# Reshaping a minibinder against a YHS domain-containing protein

Our target was a YHS domain-containing protein from Flavobacteriaceae, possibly just one domain of it.

The target sequence: MISYNLQAQSINIKKVAIEGYDVVAYHKGQAIEGTNRLSVKIRDVFYHFSSIENKALFKKNPKKYLPKYGGFCAIGIAIYDGKYNIDPEDFLIDNGELYLFCPDQIDNWIADQENLKRKAEIEWLKMEEKETKK

The site was a largely helical surface, bordered by loops and a stretch of strand, where acidic side chains lay among hydrophobic ones. Against it stood an 81-residue minibinder.

The starting sequence: SLAAHLLAQVPVHNPPMRRFPEELLARVERMSDEERRELAKKIVANRLRRATPEERAELLELVREHGEDPEEFVEYARRQQ

In silico complex, binder last:
Amino acid sequence: MISYNLQAQSINIKKVAIEGYDVVAYHKGQAIEGTNRLSVKIRDVFYHFSSIENKALFKKNPKKYLPKYGGFCAIGIAIYDGKYNIDPEDFLIDNGELYLFCPDQIDNWIADQENLKRKAEIEWLKMEEKETKK
Amino acid sequence: SLAAHLLAQVPVHNPPMRRFPEELLARVERMSDEERRELAKKIVANRLRRATPEERAELLELVREHGEDPEEFVEYARRQQ
Repeated sequence: MISYNLQAQSINIKKVAIEGYDVVAYHKGQAIEGTNRLSVKIRDVFYHFSSIENKALFKKNPKKYLPKYGGFCAIGIAIYDGKYNIDPEDFLIDNGELYLFCPDQIDNWIADQENLKRKAEIEWLKMEEKETKK
Repeated sequence: SLAAHLLAQVPVHNPPMRRFPEELLARVERMSDEERRELAKKIVANRLRRATPEERAELLELVREHGEDPEEFVEYARRQQ
């Protein structure tokens, strides 16, 4: 209960994707933070943008820019059976798709990319299927 | 090799990850020289994206120390943007 009121308010704050990083900027090769003054809400999640242009691009076609695997660590999905939080600075664009990674793991992904992508696709489908049956 | 050196620098944070890096390095040892060079170029290109000037200098010196041409790696990284 100590500091409970402060923690309770922070827990109830809106959910911001990718720690506020601009999802469109990744597709331009940049890991940069957006601003809450330029945002789009999809369901319960807010996406921040670093420019009016990027916000507009996202609104026009959100599916083009959204990260693979719900924005969780791709190598975590592939081989660690879990949804791990990412380092927003660690990303790859591959065939127009955005991949995000938990801290310090991106080089291992690069080194085994085709095998890990195949595993991640299989494991992600299993996770989505399990959640659909709830 | 440069690729093996780069991958050996990746920290191990979880128990299952320790076995995976060992298996990955063993597979890299079985790669051809050209496959290892291409892998090293991909790793270096990604690290250069975030590198400070000091980190960039250290990384390119490592490339040179392994007998590779740093300018070739910089050009590869530029084309990936």

Every structure and outcome here came from a model's prediction of the interface, and none from a laboratory measurement. Each round altered the working design, meaning the best one so far, and was compared with it. In what follows, residues numbered up to 50 belong to the binder, and higher numbers to the target.

## Helices 1 and 2 and the connecting loop

We began with L7V, and this variant was predicted to be a far weaker binder than the starting design. Leu7, in helix 1, had rested against the target's Asp107 and Ala111. With valine, the model could not place the binder reliably, so there were no new contacts to inspect. Valine is shorter and less comfortable in a helix, and either may have mattered.

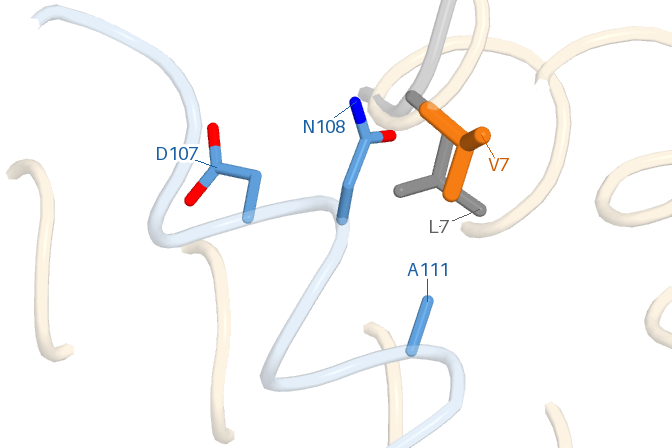
L7V beside the target's Asp107, Asn108 and Ala111, with the old side chain gray, the new one orange and target residues blue. Throughout, dashed lines are the polar contacts of just the one model drawn; some don't hold up in repeat predictions, and the text doesn't count them.

When the binder took on M17R+R27Y in round 2, its predicted engagement was impaired. Both positions lay in helix 2. Met17 had leaned on Tyr80 and Gln105, whereas arginine found no lasting partner. Tyr27 still touched Asp112 but, being uncharged, could not keep the salt bridge. Either loss could have been responsible.

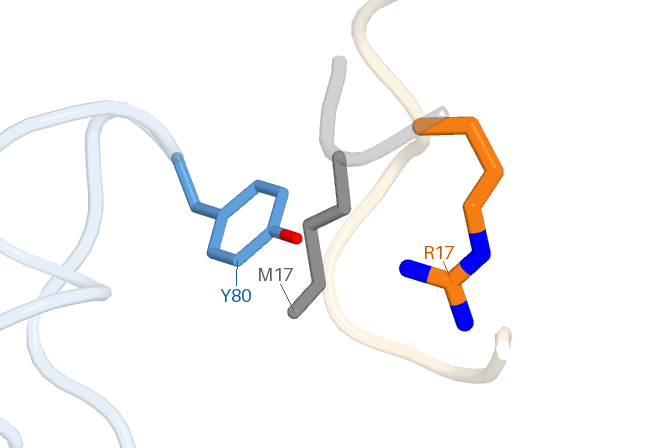
M17R near the target's Tyr80, with the old binder laid onto the new pose.

In round 3, H13R+R27K was expected to raise affinity. In the loop, His13 had hydrogen-bonded to Asp104, while arginine only brushed Tyr80, Pro103, Asp104 and Gln105. Lys27 preserved the salt bridge to Asp112. Extra positive charge may have suited this acidic surface, but the contacts showed no clear gain. Both changes entered the working design.

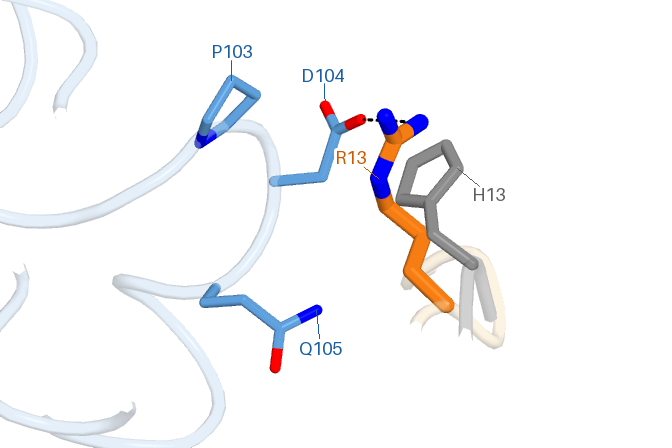
H13R near the target's Pro103, Asp104 and Gln105.

Round 4 brought L24Q, and its predicted effect on affinity was detrimental. Leu24, in helix 2, had nestled against Asn108, Ala111 and Asp112. Glutamine kept the Ala111 contact and hydrogen-bonded to the backbone of Asn108, but no longer reached Asp112. The new bond apparently did not repay the loss of leucine's nonpolar fit.

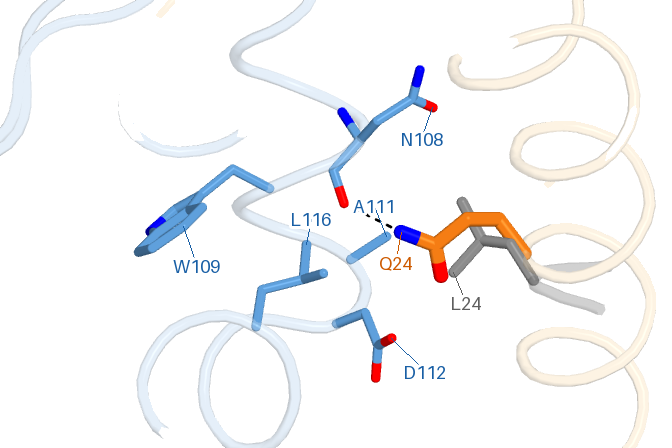
L24Q among the target's Asn108, Ala111 and Asp112.

## Around the target's Tyr80 and Asp107

Adding N14V+R47K in round 5 made the computed binding far weaker. Asn14, in the loop, had no regular partner, and valine reached Tyr80 and Gln105. In helix 3, Lys47 kept arginine's salt bridge to Asp107. Locally this looked harmless, but elsewhere Val10 lost Asp107, Leu24 lost Asp112, and Arg50 lost its salt bridge to Asp87. The pair may have shifted how the whole binder sat.

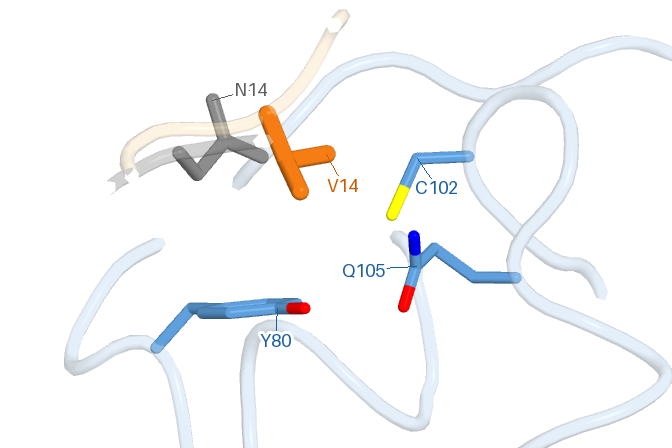
N14V near the target's Tyr80, Cys102 and Gln105.

The M17V+R47Y variant of round 6 was predicted to be a far weaker binder than the working design. Met17 had lain against Tyr80, and Arg47 had paired with Asp107. Afterwards, no trustworthy arrangement of the complex emerged. Valine lacks methionine's reach and tyrosine lacks arginine's charge, but their effects could not be separated.

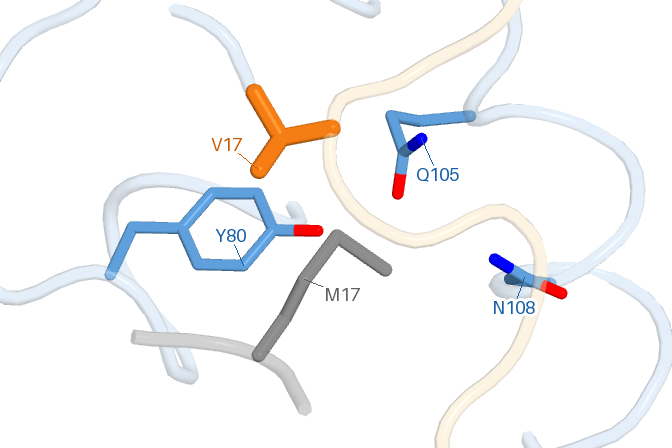
M17V near the target's Tyr80, Gln105 and Asn108, with the variant laid onto the earlier design's pose.

## Helices 1 and 2 against the target's helical face

With F20R in round 7, engagement was likely to be impaired. The ring of Phe20, in helix 2, had covered Ile79, Asn108 and Leu116. Arginine held on to nothing, although the acidic Asp112 was nearby. A long, flexible, charged chain was probably a poor substitute for a ring on this partly hydrophobic patch.

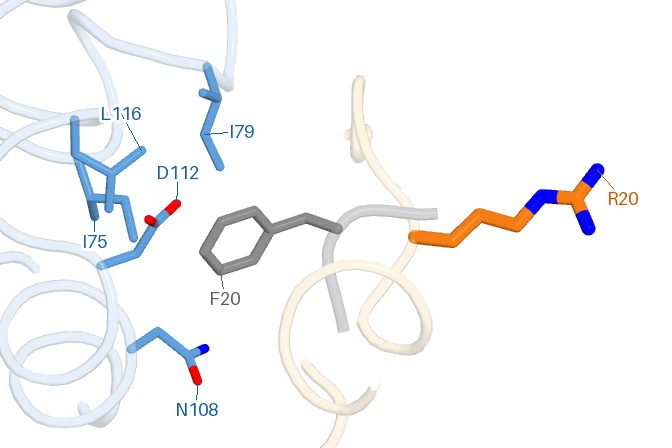
F20R near the target's Ile79, Asn108, Asp112 and Leu116.

In round 8, L7F was expected to lower affinity sharply. Phenylalanine kept leucine's contact with Ala111 but lost Asp107, as did Val10 and Ile43, and Lys42 came away from Ile110. Met17 gained contacts with Tyr84, Cys102 and the target's Tyr80, the last through a backbone hydrogen bond. That redistribution suggested that the bulkier ring had tilted the binder.

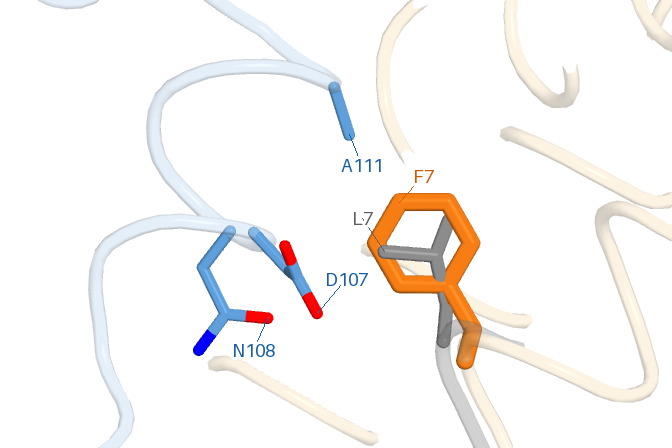
L7F beside the target's Asp107, Asn108 and Ala111.

For P16V+F20H in round 9, the computed effect on affinity was beneficial. Pro16, early in helix 2, had made no consistent contact, and valine just grazed Tyr80 and Tyr84. His20 gave up Leu116 but stayed against Ile79 and Asn108 and added a hydrogen bond to Asp112. Val10 also reached Asp104, while Met17 gained Tyr84 and a backbone hydrogen bond to Tyr80. Histidine offers both a flat ring and polar nitrogens, which plausibly suited this mixed patch, though valine may have contributed too. Both changes were carried forward.

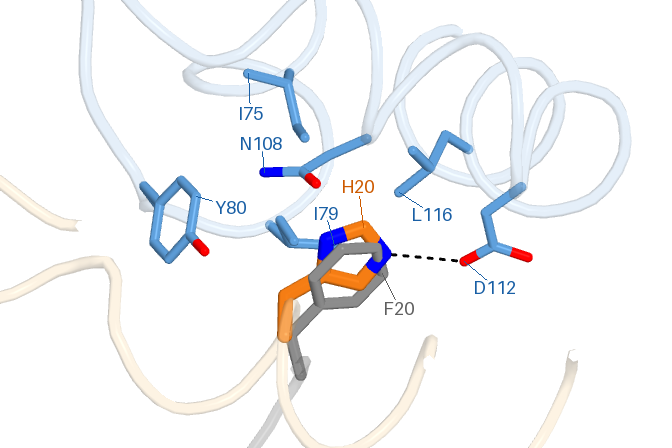
F20H near the target's Ile79, Asn108, Asp112 and Leu116.

Adding P21Q in round 10 was predicted to make binding tighter. Pro21 had skimmed Tyr80 and Asn108, and glutamine had no stable partner, so the benefit seemed indirect. Val16 settled against Tyr80 and His20 reached Leu116, although Val10 lost Asp104 and Asp107, and Arg13 lost its close fit against Asp104. Removing a proline may have let helix 2 seat itself better. Gln21 joined the working design.

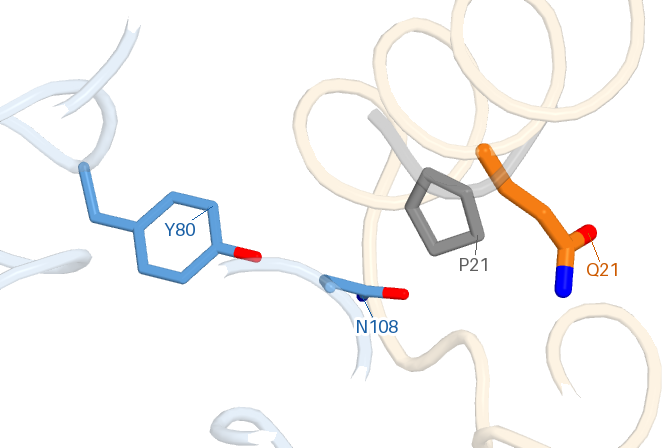
P21Q near the target's Tyr80 and Asn108.

## The target's Asp112 and the acidic rim

Round 11 produced the H20S+R50N variant, a far weaker binder than the working design by prediction. His20 had touched Ile79 and Leu116 and hydrogen-bonded to Asp112, whereas little serine only skimmed Ile79 and Tyr80. In helix 3, Arg50 had formed salt bridges with Asp87 and Asp90 and lain against Glu89. Asparagine offered just a hydrogen bond to the Glu89 backbone. Arg49 gained one to the Phe91 backbone, but that apparently could not offset losing both a ring and a charge.

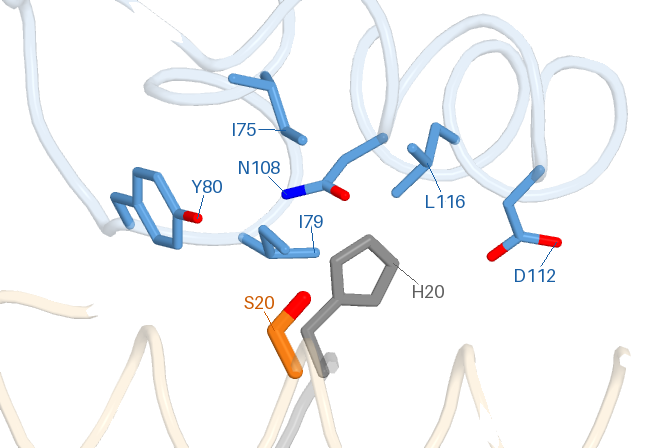
H20S near the target's Ile79, Tyr80, Asp112 and Leu116.

When the binder took on N14P+K27R in round 12, its modelled engagement was severely impaired. Pro14 touched Tyr80, where asparagine had been free. Arg27 kept the Asp112 salt bridge but lacked lysine's hydrogen bond to the Ala111 backbone. Val10, Pro11 and Met17 gained contacts, while Leu24 lost Asn108, and Leu39 and Lys42 lost Ile110. As in round 5, a new contact from position 14 came with losses elsewhere, though neither round isolated that change.

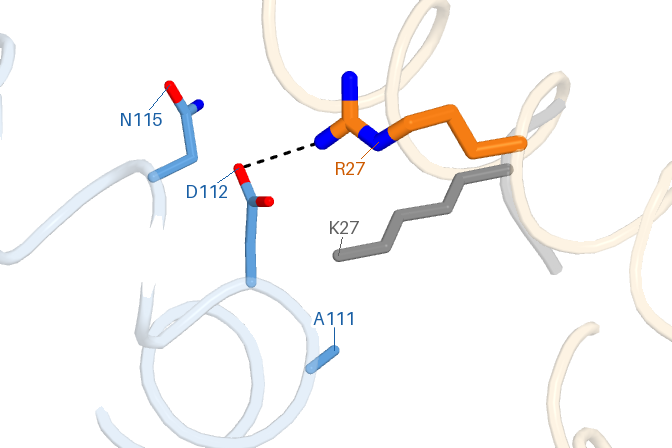
K27R near the target's Ala111, Asp112 and Asn115.

In round 13, R13W+K27P was expected to lower affinity greatly. By then Arg13 formed a salt bridge with Asp104, and tryptophan traded it for contact with Pro103. Proline lost lysine's links to Ala111 and Asp112 and may have distorted helix 2, since His20 also let go of Asp112 and Leu116. A new backbone hydrogen bond from Pro11 to Gln105 seemed little compensation.

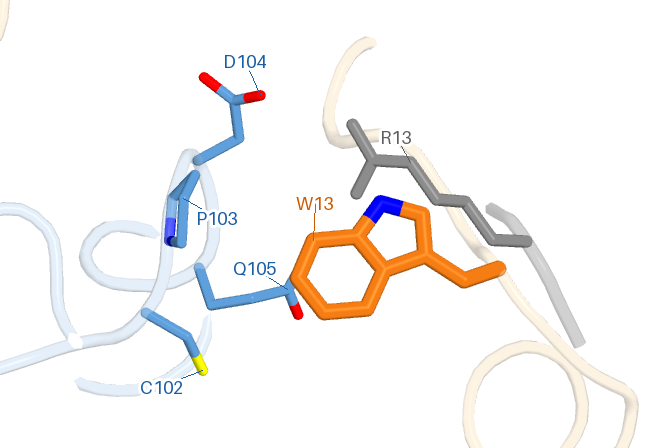
R13W near the target's Pro103, Asp104 and Gln105.

## Around the target's Asp104 and Asn108

Round 14 tested V10Y, whose predicted effect on affinity was detrimental. Val10, in the loop, had sat against Asn108. Tyrosine lay on Asp104 instead, and both Pro11 and Arg13 lost their hold on that residue. Lys42 also left Ile110, though Arg49 and Arg50 gained hydrogen bonds to the target's backbone. The large ring probably crowded out its neighbors.

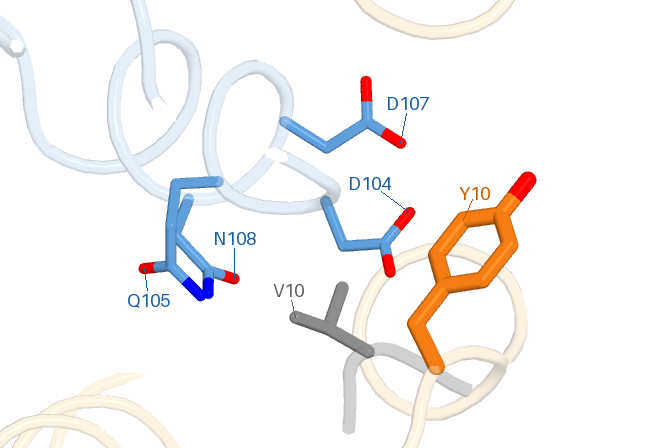
V10Y near the target's Asp104, Gln105, Asp107 and Asn108.

Adding L7E in round 15 was expected to make binding weaker. Where leucine had fitted against Asp107 and Ala111, glutamate made only glancing contact with them and Asn108, and Lys42 lost Ile110. Repulsion from Asp107 may have played a part. Since valine and phenylalanine had also fared poorly, the position seemed to need leucine's shape as well as its nonpolar character.

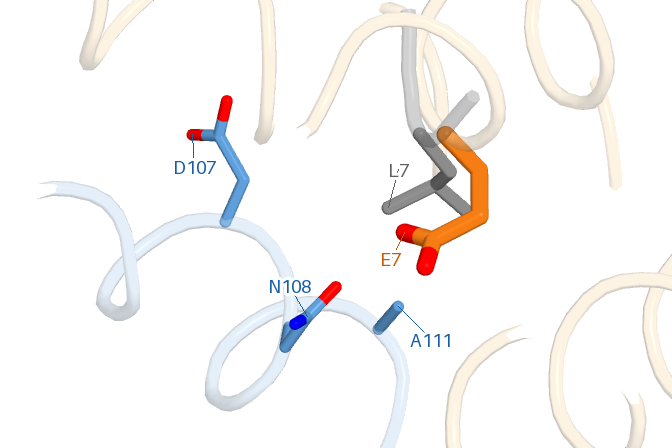
L7E beside the target's Asp107, Asn108 and Ala111.

The V10T+R13H variant of round 16 was about the same as the working design in predicted binding. Threonine, similar in size to valine, loosened the Asn108 contact and lightly touched Asp104 and Gln105. His13 lost the Asp104 salt bridge and found no replacement. The contacts did not explain this tolerance, but it suggested that the bridge was dispensable here. The working design stayed as it was.

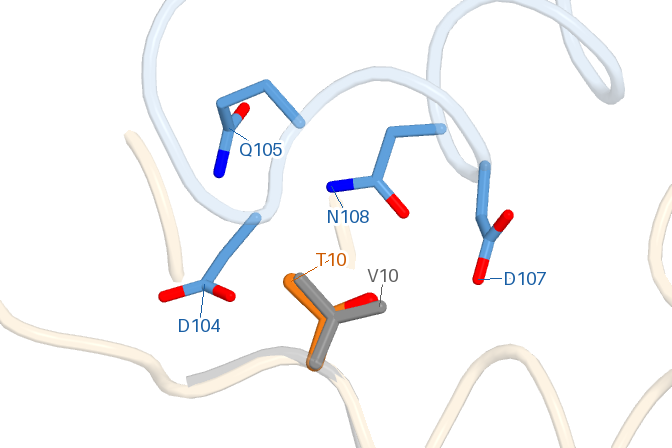
V10T near the target's Asp104, Gln105 and Asn108.

With R13Y+K27E in round 17, engagement was likely to be impaired. Tyrosine only brushed Asp104, in place of the salt bridge. Glu27 lost both Ala111 and Asp112, as one might expect of an acid facing another acid. Round 16 made position 27 the likelier cause, though the pairing left that open.

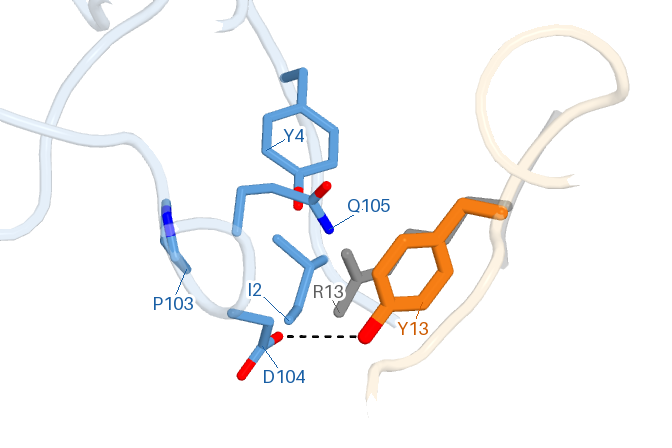
R13Y near the target's Pro103, Asp104 and Gln105.

## What the target wanted

The best design was the one from round 10, carrying H13R+P16V+F20H+P21Q+R27K. It was predicted to bind far better than the start, with a confidently modelled interface.

The final sequence: SLAAHLLAQVPVRNPVMRRHQEELLAKVERMSDEERRELAKKIVANRLRRATPEERAELLELVREHGEDPEEFVEYARRQQ

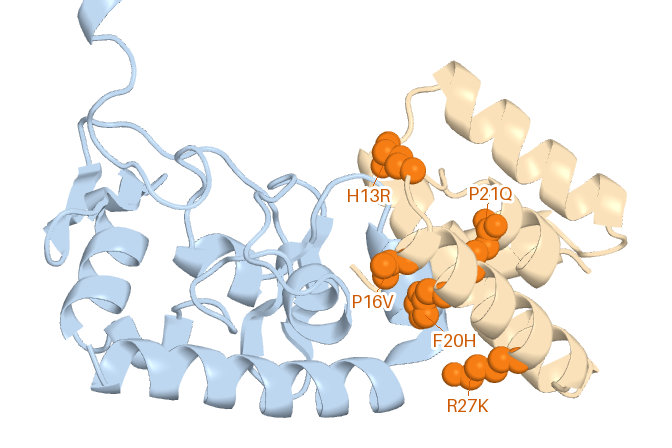
The whole final complex, with the target pale blue, the binder pale orange and the side chains that differ from the start shown as orange spheres.

The predictions favored a snug nonpolar center. Changes made alone supported leucine at binder positions 7 and 24, around the target's Ala111, and a compact residue at position 10. Position 20 did best with a ring over Ile79 and Leu116, and histidine there also bonded to Asp112. Val16 and Met17 covered Tyr80, while glutamine was preferred to proline at position 21. Leu39, Lys42, Ile43 and Asn46 lined the target's helix from Ile106 to Ala111, and Arg49 met Glu89 and Phe91, but none of these was varied.

Around that center, the predictions favored positive side chains facing the target's acids: Lys27 at Asp112, Arg47 at Asp107, and Arg50 at Asp87 and Asp90. That evidence came from paired changes, and Arg13 at Asp104 looked more negotiable. The models argued against bulky rings at positions 7 and 10, valine or glutamate at 7, arginine at 20 and glutamine at 24. Less directly, they also discouraged serine at 20, valine or proline at 14, and giving up the positive charge at 27.